Recognition of a DUF3800 domain by a helical minibinder

A protein surface that mixes nonpolar side chains with charged groups and exposed backbone poses a double problem: a partner must cover the nonpolar parts while replacing the hydrogen bonds that the polar parts made with water. The site considered here, on a DUF3800 domain-containing protein from Streptosporangiaceae, offered such a mixture across its strands and the neighboring loops and helices.

The target sequence was: MILPFSAYVDESMVLARSVYLLAAVLVAPHQADRYRAELRALLLRRQPRLHWRDENDKRRTQLVEAIAALRPSGIVVAGSRLDPKRQERARRKCMQCLLWELGDHHVVDVVFERRDRELDQRDHELAVALKGRHSIPPRLQLSWCDPKSEPLLWLPDIIAGAKSLAERGDDRFWSQLEVNMLVHSVEIR

The starting design, a minibinder of 94 residues, was: MIYIEPPEDPELAALIARTDAAQEQFSSGFELNVLALVVAYSIDEEVPADVYAEFLRRNPRIRDDPEKRAALDAYYEKLLEINRRLRAREEAAR

Predicted structure:
């Protein structure tokens, strides 16, 4: 039996560049608690989670250096030609690519930030359809968590944030993370 | 990268650290991390060979370059040694 990975996924959008992003971080069972402890240690007083959008450049520098030191393995799907009025279609297109890649790399659990129940159900239905087409393994399961309760979701949040900034022309943070990232480009249409 | 809680055994900890440092000689960071984690923590004796074959298939530029392939084979042997020691520690701790 191959070691089963979990993946922790976050989305980001760069509307000015018509780019949709899904960032996934692969976590082996033996890494999980150590990563959680390291990530919790980065919290400021009274901060409930790490969230890229809430951080200034000084904090982003500190967070990226700490996370880069973990050498996280990840997959980033970058969808081009995003229509801002059709974001769920963009998600569906990028998710198909992401889930295929995750299944091909021994991921059995894919964990997302919880959204609206209807939207999370669409993710589930996509996964069922992909299993029916044999595009992803039947063992691969999706779940949704509150990011305040799951520090492992902070990894893809920071990675997606760094990649988003790189899409705008500033790769100061992404350049430190990209060595262990597999990036796929997808045209959404 | 073999990121885990450091073992109490200093020889094993040093082997893990040297193996992680040796990873830097390759430009396939994501695929090497996947390989390292699967091999080091495998409980199935056949899985390391299967995953190594999968890595070689995905990385023909390393597979087909004699110097890079020799370095990769040596790296893979270190991963197998880490696996043997981790499995032995788990059996002894039970």
């Amino acid at each position: 039996m191959i070691l089963p990975f979990s993946a922790y996924v976050d989305e980001s959008m760069v509307l000015a560049r018509s780019v949709y992003l899904l960032a996934a971080v692969l976590v082996a069972p033996h890494q999980a608690d150590r990563y959680r402890a390291e990530l919790r240690a980065l919290l400021l007083r009274r901060q409930p989670r790490l969230h890229w959008r809430d951080e200034n450049d000084k904090r982003r520098t500190q967070l990226v250096e700490a996370i880069a030191a973990l050498r996280p393995s990840g997959i980033v799907v970058a969808g081009s030609r995003l229509d801002p009025k059709r974001q769920e279609r963009a998600r569906r297109k990028c998710m198909q690519c992401l889930l295929w890649e995750l299944g091909d790399h021994h991921v059995v659990d894919v964990v997302f930030e919880r959204r609206d129940r209807e939207l999370d159900q669409r993710d589930h239905e996509l996964a069922v359809a992909l299993k029916g087409r044999h595009s992803i393994p039947p063992r691969l399961q999706l779940s949704w968590c509150d990011p305040k309760s799951e520090p492992l979701l902070w990894l893809p949040d920071i990675i997606a944030g760094a990649k988003s900034l790189a899409e705008r022309g500033d790769d100061r943070f992404w350049s430190q993370l990209e060595v262990n990232m597999l990036v796929h480009s997808v045209e959404i249409r | 990268m073999i990121y885990i809680e450091p073992p109490e055994d200093p020889e094993l900890a040093a082997l893990i650290a040297r193996t992680d440092a040796a990873q830097e000689q390759f430009s396939s960071g994501f695929e090497l991390n996947v390989l390292a984690l699967v091999v080091a923590y495998s409980i199935d004796e056949e899985v390391p060979a299967d995953v190594y074959a999968e890595f070689l298939r995905r990385n023909p530029r390393i597979r087909d370059d004699p110097e890079k392939r020799a370095a990769l084979d040596a790296y893979y042997e270190k991963l197998l040694e880490i696996n043997r020691r981790l499995r032995a520690r788990e059996e002894a701790a039970r």

All structures were computed, and each change in binding reflects how a structure prediction model rated the variant's interface, not a measurement.

At the start, the binder's second helix, bearing F30, N33, V34, L37 and V38, lay against the target's strands. Around it, binder E24 and R58 formed salt bridges with target R71 and D104, respectively. At each step, a script applied one or more edits to the working design, the best found up to that point.

The first step was F30G/E31G. Binder F30 had nestled among target L26, S73, G74, I75, H105, N180 and L182, and binder E31 had hydrogen-bonded to target H105. The variant was predicted to be a far poorer binder than the starting design. It could not be placed reliably on the target, plausibly because the glycines removed both side chains and loosened the helix.

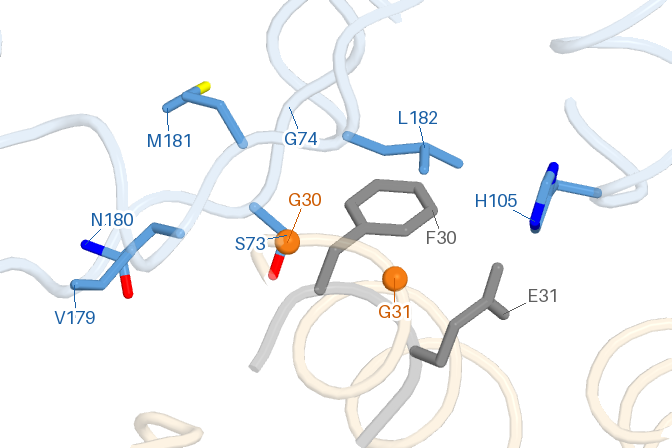
F30G/E31G near target S73, G74, H105 and L182, with old side chains in gray, new ones in orange and target residues in blue. Dashes in these pictures mark polar contacts in a single prediction; the discussion ignores those that don't recur across predictions.

F30D/E31D replaced the same ring and the same partner of target H105 with aspartates. In the model, these edits strongly disfavored binding, and again no dependable arrangement emerged. A carboxylate is costly to bury among nonpolar groups, and aspartate supports helices poorly, so either property may have contributed.

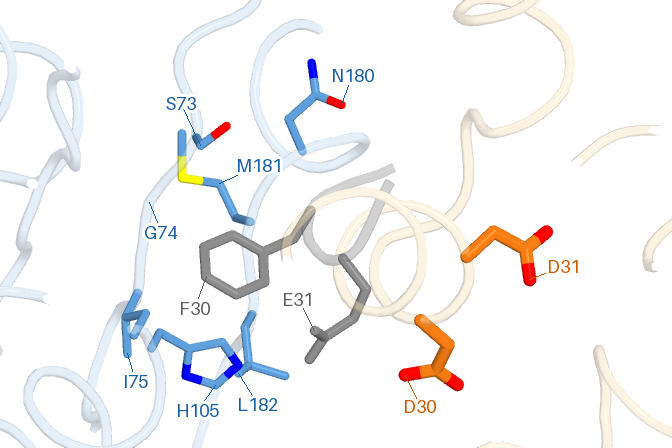
F30D/E31D, laid onto the earlier design's pose, near target G74, I75, H105 and L182.

E31S changed only the glutamate that had bonded to target H105. With it introduced, the predicted affinity fell sharply, and the binder's placement became uncertain. The glutamate therefore mattered even with binder F30 intact, perhaps because serine was too short to reach the histidine or less suited to a helix.

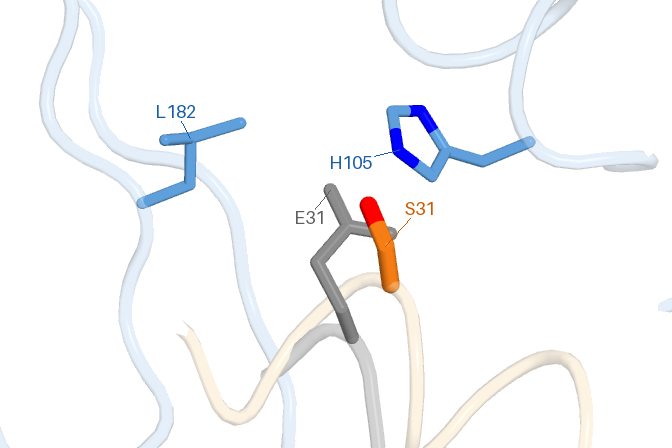
E31S beside target H105 and L182.

I43L altered a binder loop residue that had only grazed target M1. The variant's computed affinity seemed about the same as that of the working design, and the edit was not kept. The leucine found no lasting contact, which suggested that side-chain branching mattered little here.

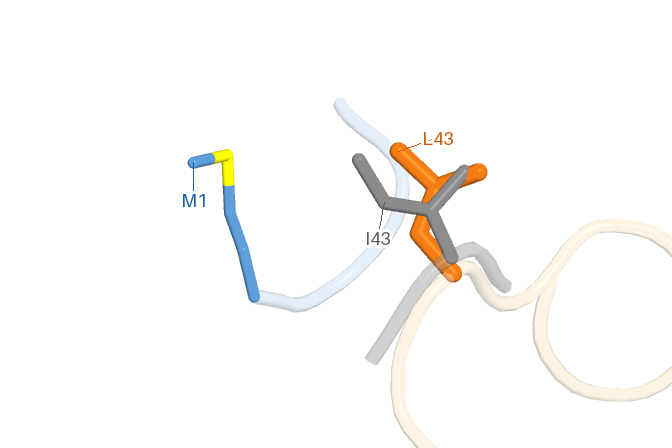
I43L beside target M1.

Y3R/F30D/Y41N changed binder Y3, which had no regular partner, F30, which lay on the target's strands, and Y41, which rested against target L3 and H30. The prediction was of a much poorer binder, with no well-defined complex. As before, loss of the F30 ring was a reasonable suspect, though the accompanying edits could have shared the blame.

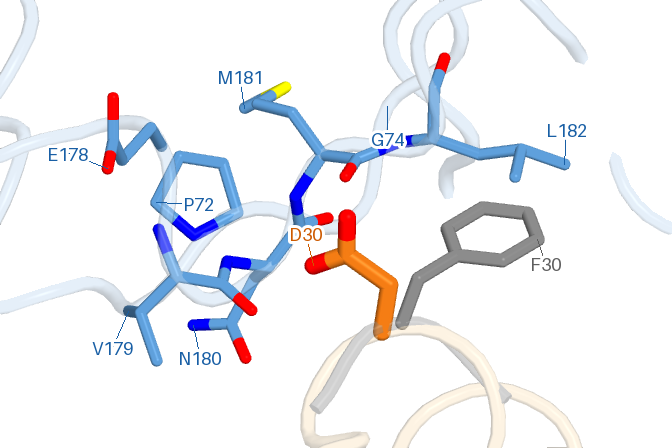
F30D, laid onto the earlier design's pose, near target G74, V179, N180 and L182.

E90R reversed a charge in the binder's fifth helix, where the glutamate had made no sustained contact with the target. The edit was predicted to favor binding, and the variant became the working design. The arginine likewise stayed clear of the target. Elsewhere, binder D20 gained a salt bridge and a backbone hydrogen bond to target R71, and binder E45 settled against target M1, while binder M1 and V47 left target R71 and I2, respectively. Direct contacts did not explain how so remote an edit helped.

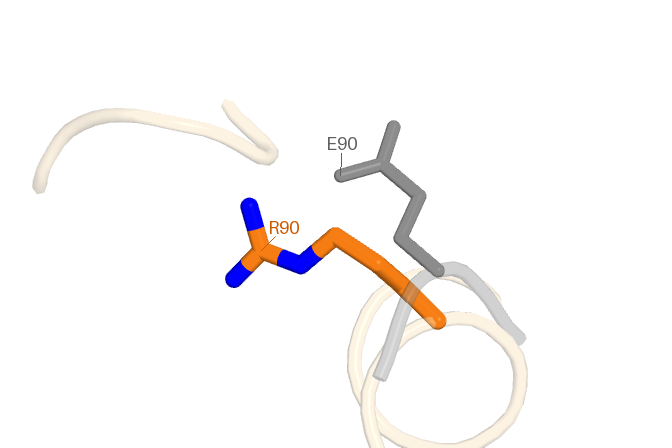
E90R, with no target residue close enough to be drawn.

N33D altered a binder amide that had hydrogen-bonded to target S73 and leaned on target N180. With this edit in place, the modelled affinity dropped steeply, and no trustworthy complex was obtained. Aspartate has nearly the shape of asparagine, but its side chain is charged and cannot donate a hydrogen bond, so the position probably needed a neutral donor.

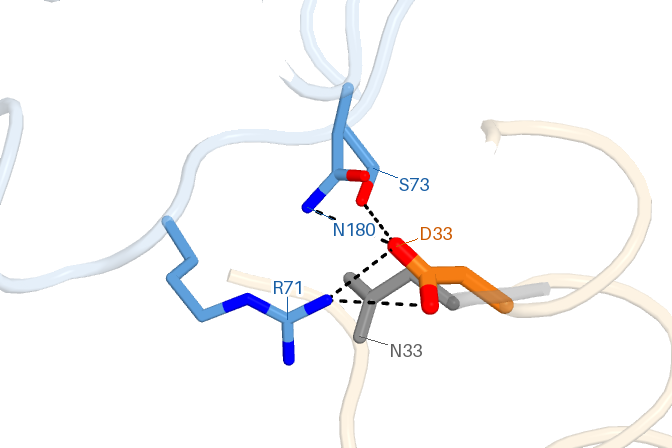
N33D near target R71, S73 and N180.

I43L/R94Q changed two binder loop residues, neither of which held a persistent contact in the working design. The predicted affinity appeared essentially unchanged, and the pair was set aside. Neither new side chain engaged the target, which may explain the indifference, although binder S42 and E45 gained hydrogen bonds to the backbone of target L3 and M1, and binder D20 lost its backbone bond to target R71.

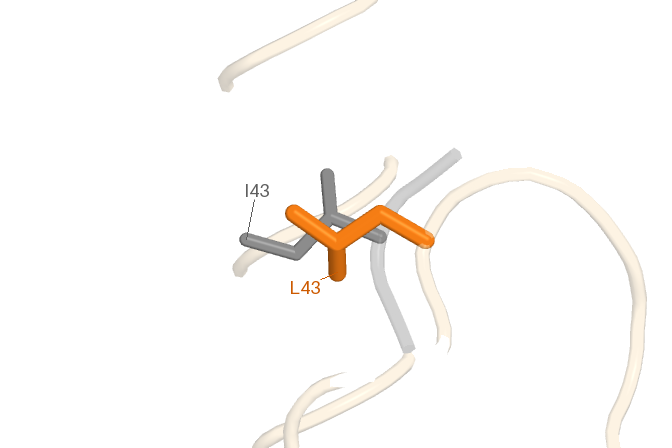
I43L, with no target residue near enough to be shown.

Next came M1E/D20Y/E45V. Binder M1 had brushed target R71, binder D20 had held that arginine by a salt bridge and a backbone hydrogen bond, and binder E45 had lain along target M1, I2 and L3. The variant was expected to bind far more weakly than the working design. Its position on the target was unresolved, so the loss of the aspartate's charge was only one possible cause.

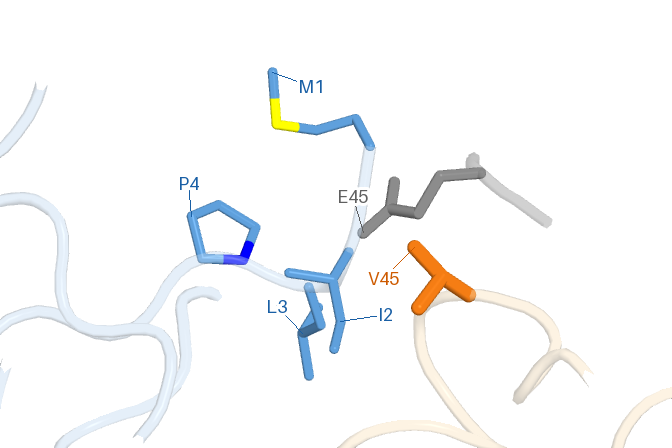
E45V, laid onto the earlier design's pose, near target M1, I2, L3 and P4.

Y41S/E45Q replaced the binder tyrosine lying against target H30 and the glutamate lying along target M1, I2 and L3. Together the edits disfavored binding in the prediction. Binder S41 only skimmed target L3, A28 and H30, and binder Q45 scarcely reached target M1 and L3. Thinner coverage of the target's nonpolar amino terminus and of nearby H30 was a likely reason.

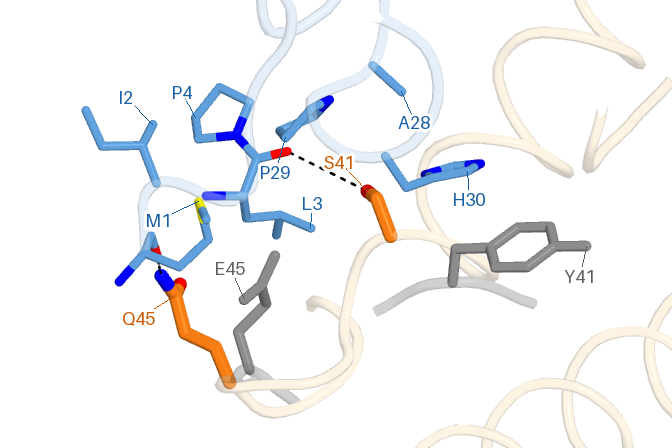
Y41S/E45Q near target M1, I2, L3, A28 and H30.

D20Q/V34Y/L37F changed the binder aspartate paired with target R71, along with binder V34 and L37, which both touched target F5, the leucine also meeting target Q31. With these edits introduced, the computed affinity fell a long way. Binder Y34 reached target F5 and H105, bonding to the histidine's backbone, and binder F37 met target L3, F5 and A28. However, binder Q20 had no partner, and binder E24 also lost its salt bridge to target R71. The larger rings may have shifted the helix, and their added contacts apparently did not make up for the lost ion pairs.

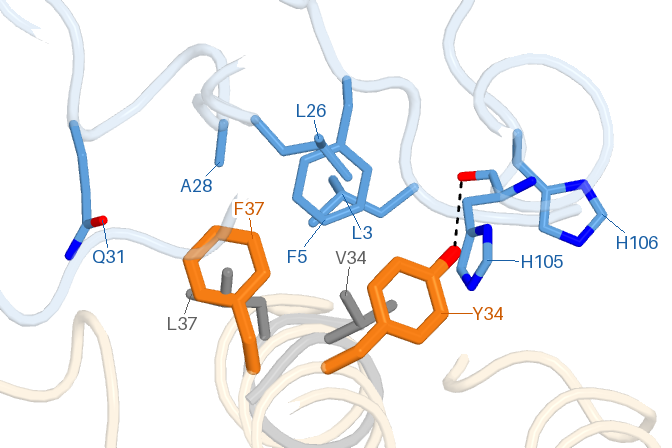
V34Y and L37F near target L3, F5, A28 and H105.

In G29L/R58K, binder G29 had been in slight contact with target V179 and N180, and binder R58, by this stage, only in slight contact with target D104 and H105. The variant's modelled affinity seemed much lower than that of the working design. Binder L29 pressed against target V179 and formed a backbone-to-backbone hydrogen bond with it, while binder K58 engaged both the charge and the backbone of target D104. Yet binder D20 and E24 both released target R71, suggesting again that local gains had come at the expense of the overall fit.

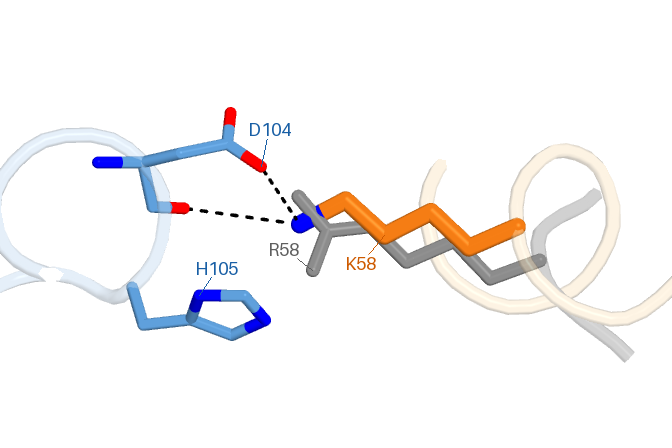
R58K beside target D104 and H105.

E24P/I43L/E54R replaced binder E24, which had a salt bridge to target R71, and binder I43 and E54, which then had no stable partners. The variant was predicted to be a better binder and became the working design. Binder R54 formed a salt bridge with target D104 and a hydrogen bond to its backbone, whereas binder P24 and L43 made no lasting contact. Among other shifts, binder G29 bonded to the backbone of target V179, and binder N33 switched its hydrogen bond from target S73 to N180. Turning an acid into a base near target D104 was a plausible source of the gain, but the proline might also have stiffened its loop, and neither edit was tested alone.

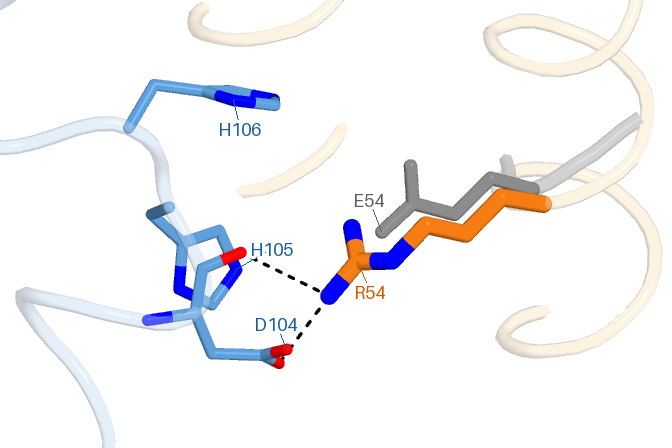
E54R near target D104, H105 and H106.

N33Y/V38M/Y41T fell within the binder's second helix, where N33 had bonded to target N180, V38 had touched target I2 and F5, and Y41 had covered target L3 and H30. The combination was predicted to disfavor binding heavily, and it gave no credible docking geometry. The result fitted the earlier sensitivity of binder N33, though crowding at position 38 or lost coverage at 41 could also have mattered.

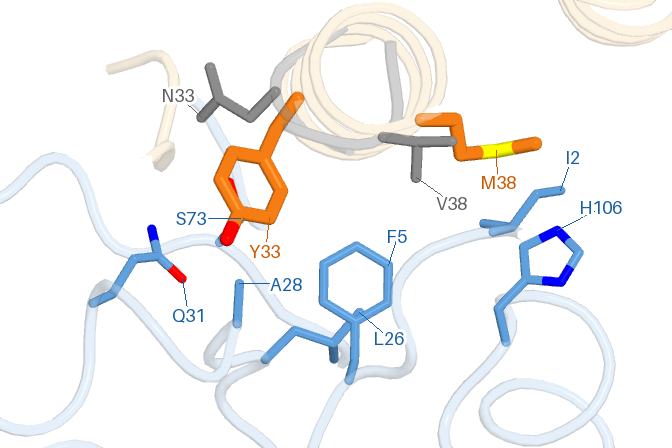
N33Y and V38M near target I2, F5, L26 and S73.

M1V/I4S/V38F followed. Binder M1 had rested on target R71 and bonded through its backbone to target Q31, binder I4 had lain against target Q31, R34 and Y35, and binder V38 had touched target I2 and F5. With the edits introduced, the predicted affinity fell. Binder V1 preserved the methionine's contacts, but S4 met only target H30 and F38 only target I2, and binder R54 and R58 each lost an interaction with target D104. Reduced packing on the target's helix and on target F5 probably contributed.

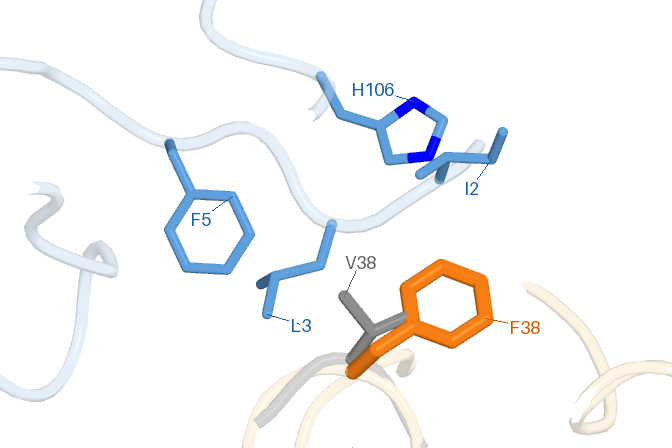
V38F near target I2, L3, F5 and H106.

Y41L/E45M replaced the binder tyrosine on target L3 and H30 and a glutamate that by now hardly reached target M1. The variant's computed affinity appeared higher, and it became the working design. Binder M45 lay across target M1, I2 and L3, while binder L41 made only light contact with target L3, A28, H30 and Q31. Binder Y3 also settled against target R34 and Y35, although binder D20 lost its salt bridge to target R71. A long, flexible, nonpolar side chain plausibly suited the target's amino terminus better than a carboxylate, but the two edits' contributions could not be separated.

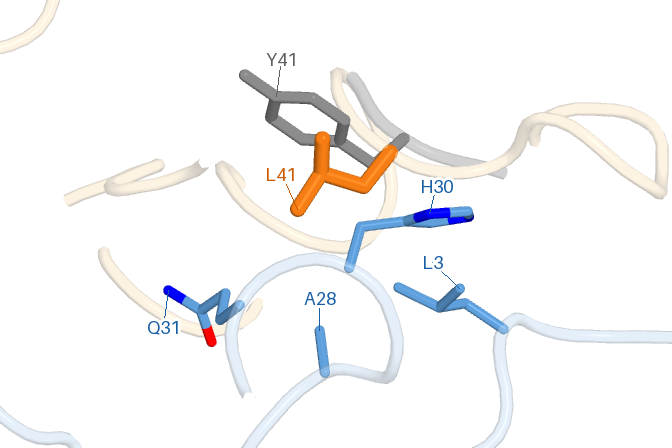
Y41L near target L3, A28, H30 and Q31.

E5D/F30L/M45G changed binder E5, at the fringe of target D33 and R34, binder F30, in its seat on the target's strands, and binder M45, on target M1, I2 and L3. By prediction, the variant was likely a poorer binder than the working design, and it was not kept. Binder L30 retained most of the ring's partners but missed target L26 and N180, binder G45 lost hold of the target, and binder D5 just grazed target R34. The loss of nonpolar surface at positions 30 and 45 was the simplest reading.

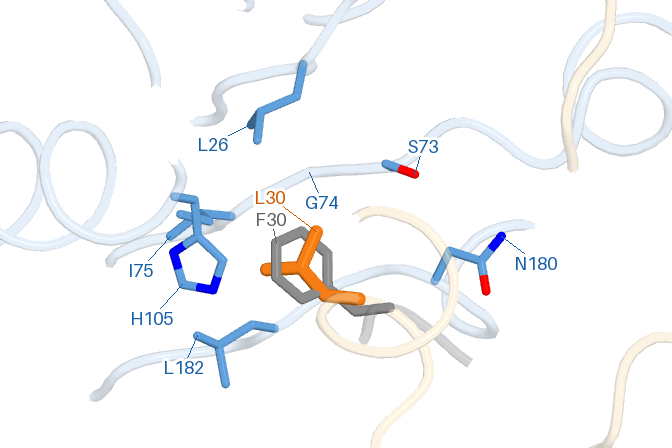
F30L among target L26, S73, G74, I75, H105, N180 and L182.

The best design overall thus carried E24P/Y41L/I43L/E45M/E54R/E90R. It was predicted to bind far better than the starting design, and its interface was modelled with confidence.

Its sequence was: MIYIEPPEDPELAALIARTDAAQPQFSSGFELNVLALVVALSLDMEVPADVYARFLRRNPRIRDDPEKRAALDAYYEKLLEINRRLRARREAAR

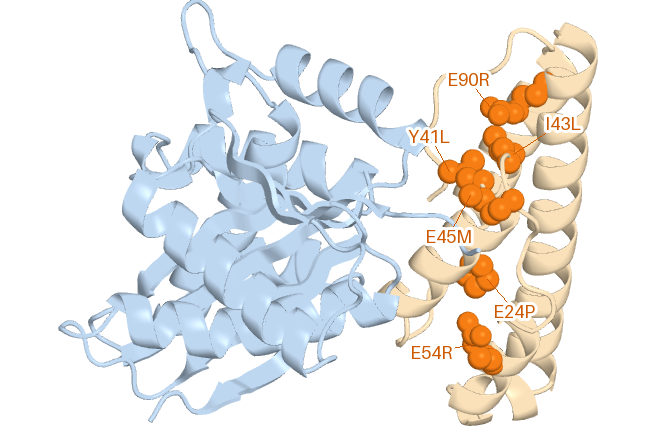
The whole final complex, with the target in pale blue, the binder in pale orange and the side chains that differ from the start as orange spheres.

For this target, the predictions favored a binder helix with phenylalanine at 30, spanning target L26, I75, H105 and L182, and a neutral amide at 33, within reach of target S73 and N180. They also favored glutamate at 31, although its bond to target H105 did not persist in the final complex. Aliphatic side chains at binder positions 34, 37 and 38 covered target F5. Around this core, the preferred combinations placed arginine at 54 near target D104, and leucine at 41 with methionine at 45 beside the target's nonpolar amino terminus. The binder's own first four residues lay along the target helix bearing Q31, R34 and Y35, while target R71 was held by binder M1, Q23 and N33 without a salt bridge. Arginine at binder position 90 was favored for no evident structural reason.

The predictions argued most directly against serine at binder position 31 and aspartate at 33, each tested alone. From combined edits, they also argued against shrinking or charging position 30, enlarging 34, 37 or 38, and placing small polar residues at 41. New contacts were not enough by themselves, since some variants that gained them lost others across the site and were predicted to bind much more weakly.